Interviewer: The target is a Cro/C1-type HTH DNA-binding domain-containing protein from Sphingomonas, possibly just one domain of it: MTAPLRPLPRLKQLAREINVTVPTLARVIGRSETYFRKRWNADTYLLDLPGEEIETLARFFGVPASELGG

The starting nanobody, numbered sequentially along its chain, is: QVQLQESGGGLVQAGGSLRLSCVASGRSLSDLSNVWFRQAPGKERKFVAAIMDTDTKYAESVKGRFTISRDNAKNTVHLQMNSLKPEDTAVYYCHSFDFETGEAYWGKGTQVTVSS

Designer: Every structure and binding outcome here is predicted, not measured.

Interviewer: The first variant pairs S33→L in the binder's CDR1 with D53→N in CDR2. What do the old residues touch?

Designer: S33 grazes the target's F60, and D53 forms a salt bridge with its R27. The calculation strongly disfavors the pair. L33 rests against F60, but N53 has no steady partner. Losing the charge pairing probably hurts, though either swap could contribute.

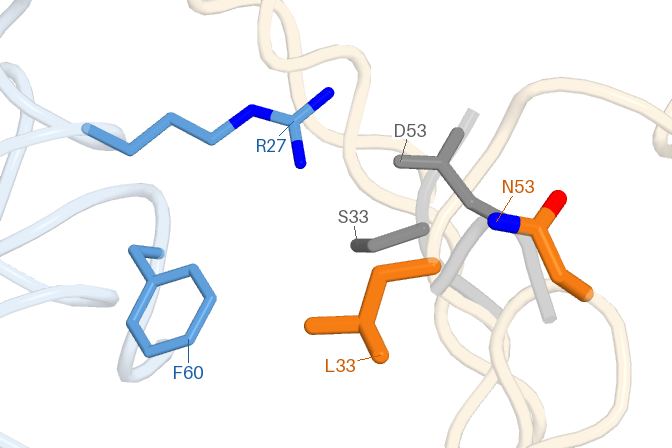
S33→L and D53→N near the target's R27 and F60, with old side chains gray, new ones orange and target residues blue. These views use one predicted model apiece and draw its polar contacts as dashes; the description keeps to bonds found in a majority of the models.

Interviewer: What about A104→W in CDR3?

Designer: A104 sits against the target's R59. With tryptophan, the modelled interface deteriorates sharply, and the binder cannot be placed with confidence. The large ring may not fit where a methyl group does.

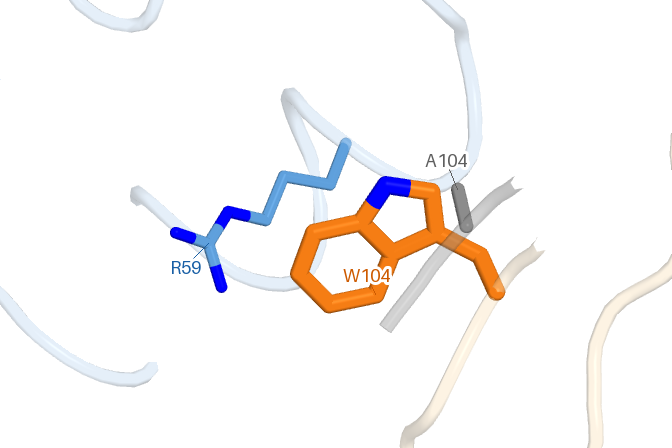
A104→W beside the target's R59.

Interviewer: And S33→V on its own?

Designer: Replacing that serine, with its light touch on the target's F60, is predicted to weaken binding. V33 makes no lasting contact, and the binder's D53 loses its salt bridge to the target's R27. Extra bulk here may unsettle that pairing.

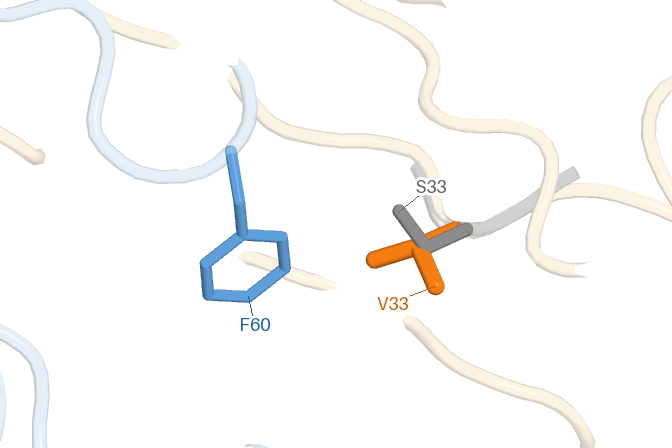
S33→V with the target's F60.

Interviewer: How does F99→Q in CDR3 fare?

Designer: F99 lies against the target's R27 and V28. Glutamine is heavily disfavored, and no reliable binding arrangement emerges. A flexible polar side chain is probably a poor substitute for a ring covering valine and arginine's hydrocarbon stem.

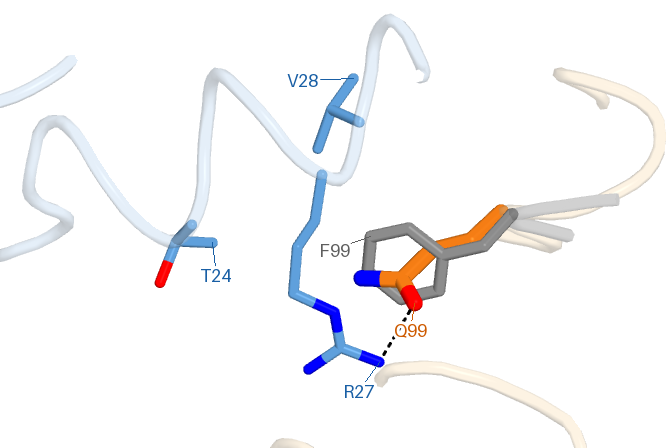
F99→Q with the target's T24, R27 and V28.

Interviewer: Suppose F99→D comes with E103→D, also in CDR3?

Designer: F99 covers the target's R27 and V28, while E103 only brushes its R59. Predicted binding weakens greatly, and the binder docks differently. D99 now lies against the target's T21 and hydrogen-bonds to its backbone and to T24, while D103 has no steady contact. Those bonds seem not to repay the lost ring, but the swaps' effects can't be separated.

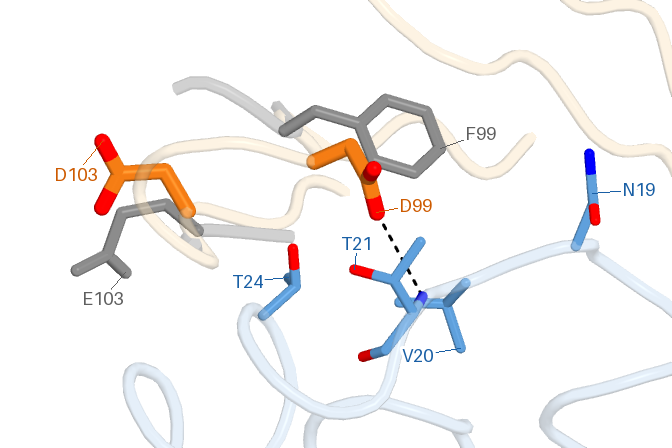
F99→D and E103→D, with the earlier binder overlaid on the variant's pose near the target's N19, V20, T21 and T24.

Interviewer: What happens with F97→L?

Designer: This CDR3 ring nestles among the target's V28, T56, R59 and F60. The modelled interface deteriorates badly, leaving the binder's placement uncertain. Leucine is hydrophobic too, so the site probably needs phenylalanine's size or flat face.

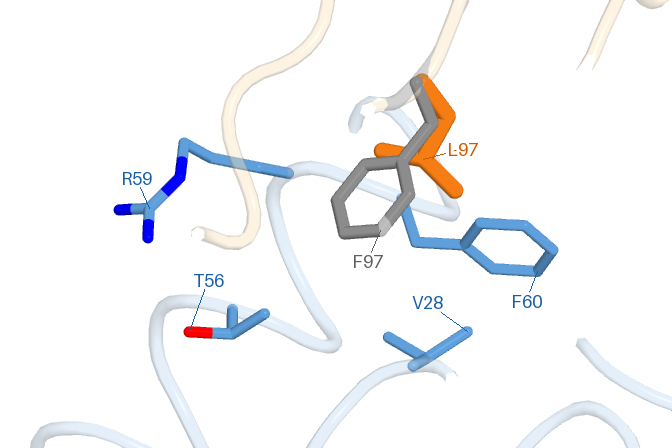
F97→L, overlaid on the earlier pose, with the target's V28, T56, R59 and F60.

Interviewer: How about D55→E in CDR2 together with E103→L?

Designer: D55 has no steady target contact, and E103 just skims the target's R59. The calculation favors this variant, so it becomes the template, the design that further swaps build on and are compared with. E55 still has no partner and L103 still skims R59, so the contacts explain neither the gain nor which swap provides it.

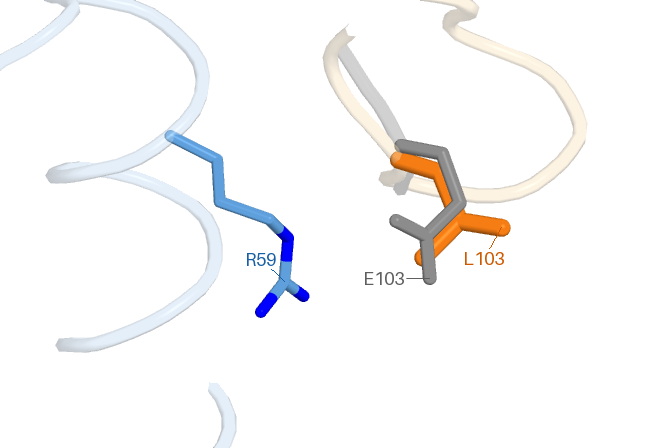
E103→L beside the target's R59.

Interviewer: What does M52→I in CDR2 do?

Designer: In the template, M52 leans on the target's V20 and F60. Isoleucine is predicted to strengthen binding, and the template takes it on. I52 lightly touches the target's I18, V20, T24 and F60, while the binder's framework R45 loses a hydrogen bond to the backbone of the target's G62. A stiffer, branched side chain may suit this largely nonpolar patch, though the contacts show no obvious gain.

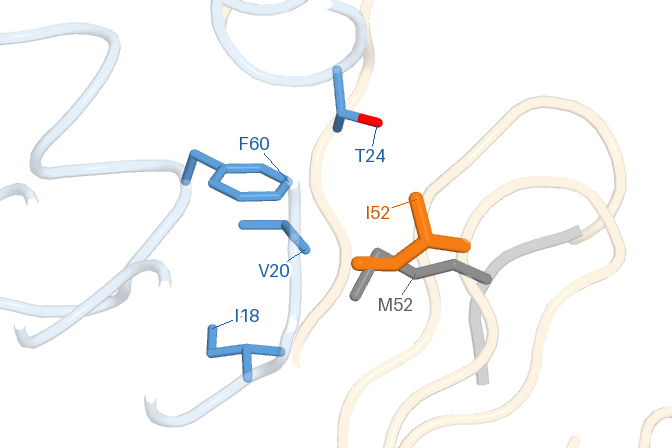
M52→I among the target's I18, V20, T24 and F60.

Interviewer: And S33→D?

Designer: S33 has only its faint contact with the target's F60. Aspartate is strongly disfavored. D33 meets F60 and forms a salt bridge with the target's R27, and the binder's H95 gains a hydrogen bond to F60's backbone. But the binder's D53 loses R27, and its F99 loses the target's V28. As with valine, a larger residue here seems to disturb other contacts.

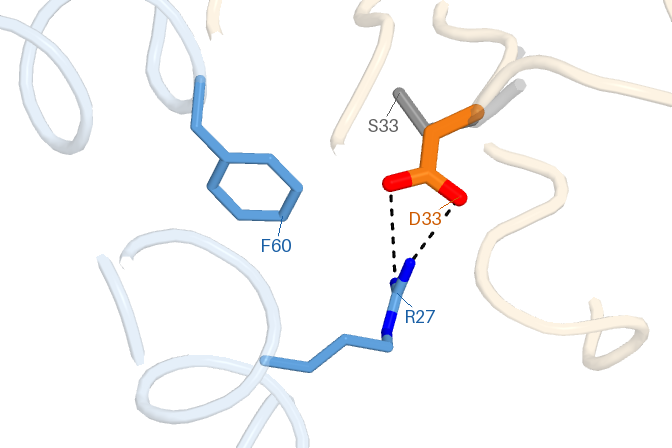
S33→D with the target's R27 and F60.

Interviewer: What about combining F99→N and A104→V?

Designer: F99 rests on the target's R27 and V28, and A104 on its R59. The modelled interface deteriorates severely, with no trustworthy placement. Polarity at 99 and bulk at 104 both echo earlier losses, so either could be responsible.

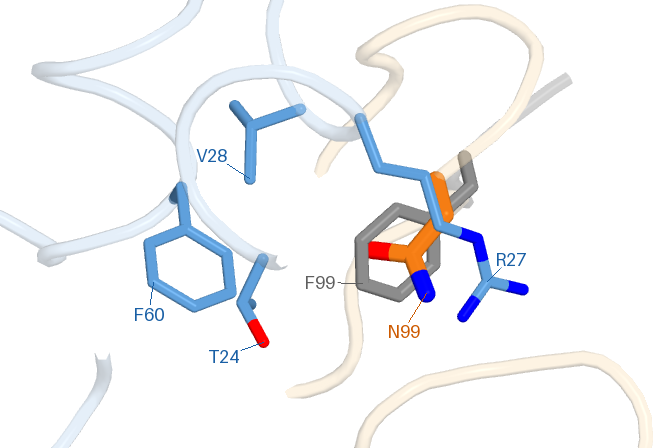
F99→N, overlaid on the earlier pose, with the target's T24, R27, V28 and F60.

Interviewer: How does G102→K in CDR3 compare?

Designer: G102 hydrogen-bonds through its backbone to the target's R59. Predicted binding is essentially unchanged, and the template keeps glycine. K102 preserves that bond, lies along the target's V28 and T56, and hydrogen-bonds to the backbone of its R27 and V28. The cost of pinning down a flexible, charged side chain may cancel these additions.

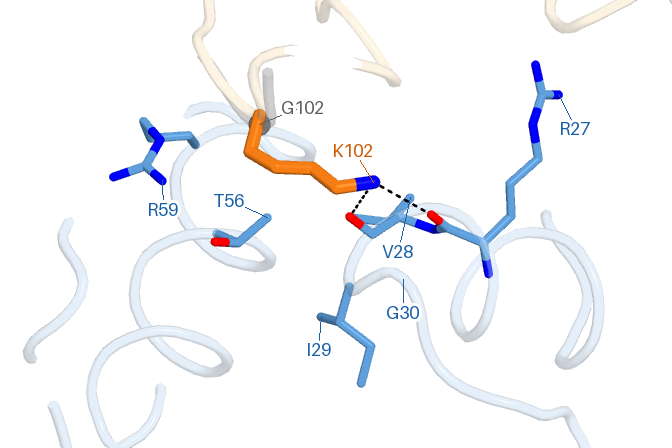
G102→K with the target's R27, V28, I29, G30, T56 and R59.

Interviewer: And F99→I?

Designer: The ring against the target's R27 and V28 gives way to a branched chain, which the calculation disfavors. I99 still contacts both. The binder's I52 also settles against the target's V20, and its D53 gains a hydrogen bond to the target's T24. Nonpolar character seems to preserve the arrangement, but a ring probably covers this surface better.

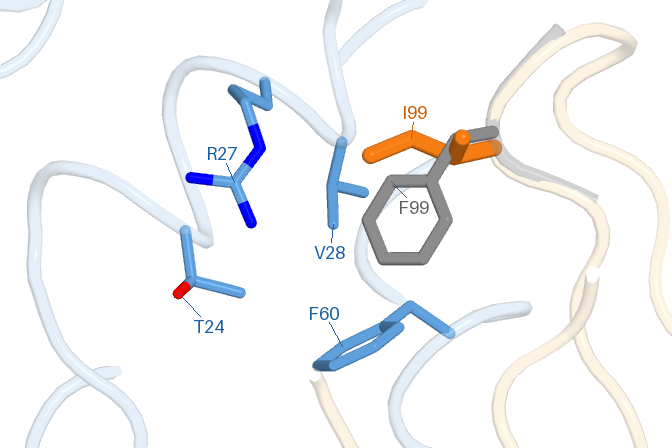
F99→I with the target's T24, R27, V28 and F60.

Interviewer: What if I52→M is paired with K57→F, both in CDR2?

Designer: I52 brushes the target's I18, V20, T24 and F60. K57 lies along its I18 and N19, hydrogen-bonding to N19's backbone. The pair is predicted to weaken binding substantially. M52 returns to V20 and F60, while F57 still meets I18 and N19 but cannot make that bond. Undoing the earlier gain and removing the hydrogen-bond donor may both count.

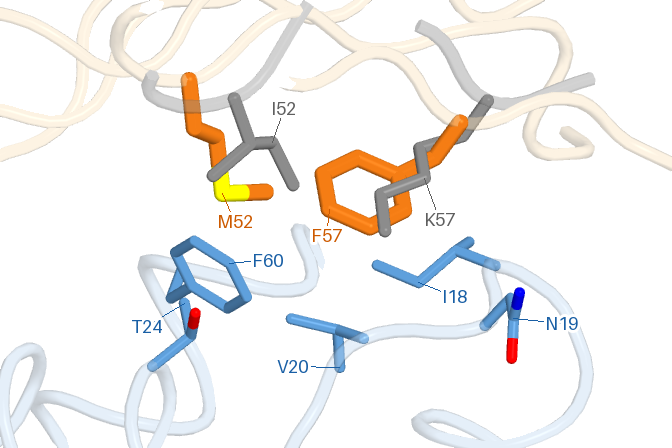
I52→M and K57→F with the target's I18, N19, V20, T24 and F60.

Interviewer: And I52→V alone?

Designer: That shortens the side chain lightly touching the target's I18, V20, T24 and F60. The modelled interface deteriorates. V52 only grazes T24, so branching without isoleucine's reach appears insufficient.

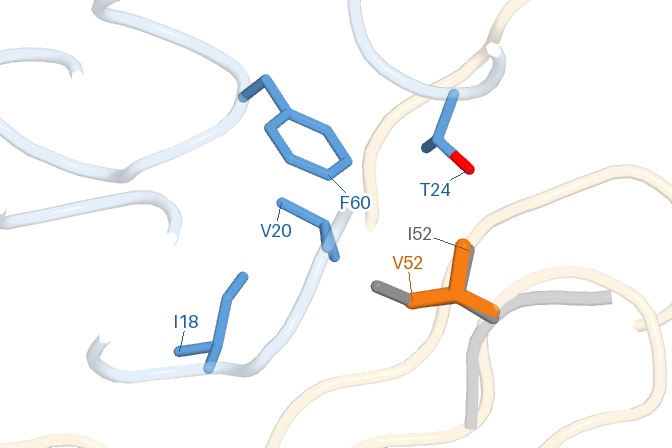
I52→V among the target's I18, V20, T24 and F60.

Interviewer: What comes of D53→E?

Designer: D53 holds the salt bridge to the target's R27. With glutamate, the modelled interface improves, and this becomes the template. E53 keeps the bridge, lies against R27 and the target's T24, and hydrogen-bonds to T24. The binder's F99 also gains contact with T24. The extra methylene probably lets the same charge engage both residues.

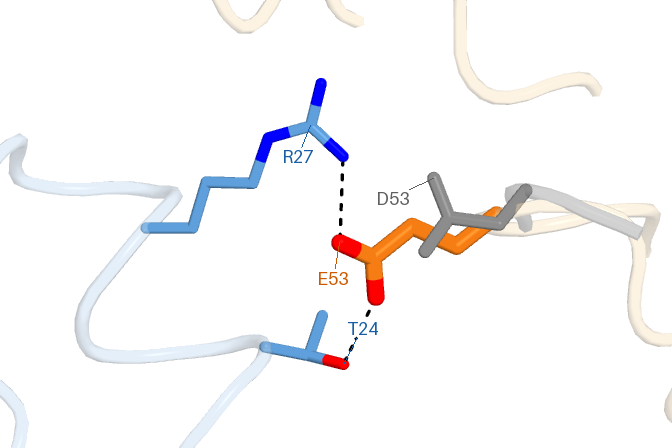
D53→E with the target's T24 and R27.

Interviewer: How about K57→R?

Designer: In this template, K57 rests against the target's N19 and hydrogen-bonds to its backbone. The calculation has no real preference, so lysine stays. R57 keeps the bond and leans on the target's I18, suggesting either long, basic donor can serve.

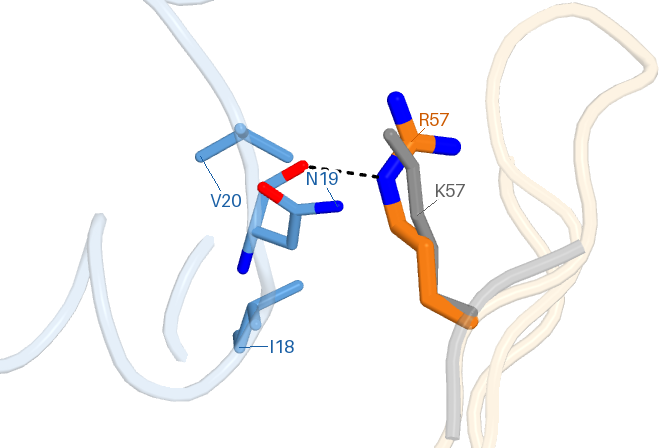
K57→R with the target's I18, N19 and V20.

Interviewer: And F99→Y?

Designer: F99 now spans the target's T24, R27 and V28. Predicted binding holds about level, and phenylalanine stays. Y99 covers R27 and V28 but no longer T24, while the binder's I52 gains contact with the target's V20. The ring seems to be what matters, with the hydroxyl adding little.

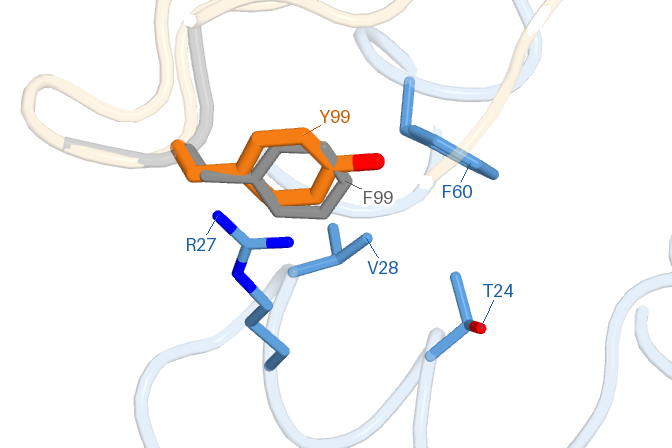
F99→Y with the target's T24, R27, V28 and F60.

Interviewer: Which design comes out best overall?

Designer: The template carrying M52→I, D53→E, D55→E and E103→L. The calculation strongly favors it over the start, and its interface is predicted with confidence: QVQLQESGGGLVQAGGSLRLSCVASGRSLSDLSNVWFRQAPGKERKFVAAIIETETKYAESVKGRFTISRDNAKNTVHLQMNSLKPEDTAVYYCHSFDFETGLAYWGKGTQVTVSS

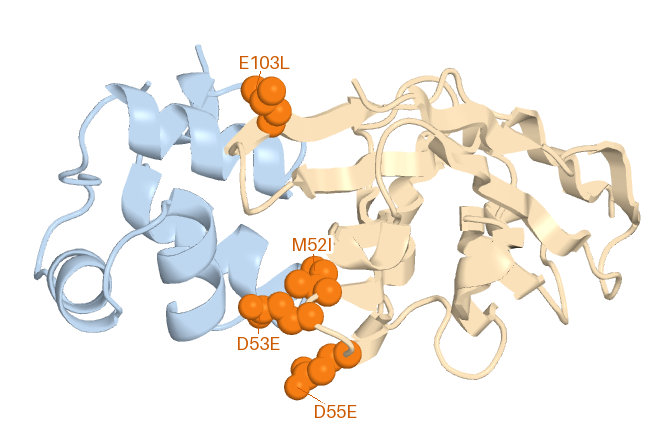
The final complex, with the target pale blue, the binder pale orange and side chains that differ from the start as orange spheres.

Interviewer: What does this target want from a binder?

Designer: The predictions favor aromatic rings on its helical surface: phenylalanine at binder position 97 against the target's V28, T56, R59 and F60, and phenylalanine or tyrosine at 99 over R27 and V28. They favor glutamate at binder position 53, pairing with the target's R27 and T24, isoleucine at 52 beside its F60, and lysine or arginine at 57 for its N19 backbone. Small residues suit binder positions 33 and 104, while 102 keeps its backbone bond to the target's R59 as either glycine or lysine. E55 and L103 are favored only as a pair, for unclear reasons.

In the model, the binder's H95 also engages the target's R59 and F60, framework F47 covers its E17 and I18, and framework R45 and W106 meet its G62, though no swap tests these.

The predictions argue against giving up either ring, especially for a small or flexible polar residue at 99, against shortening 52, against adding bulk at 33 or 104, and against changes that cost position 53 its salt bridge.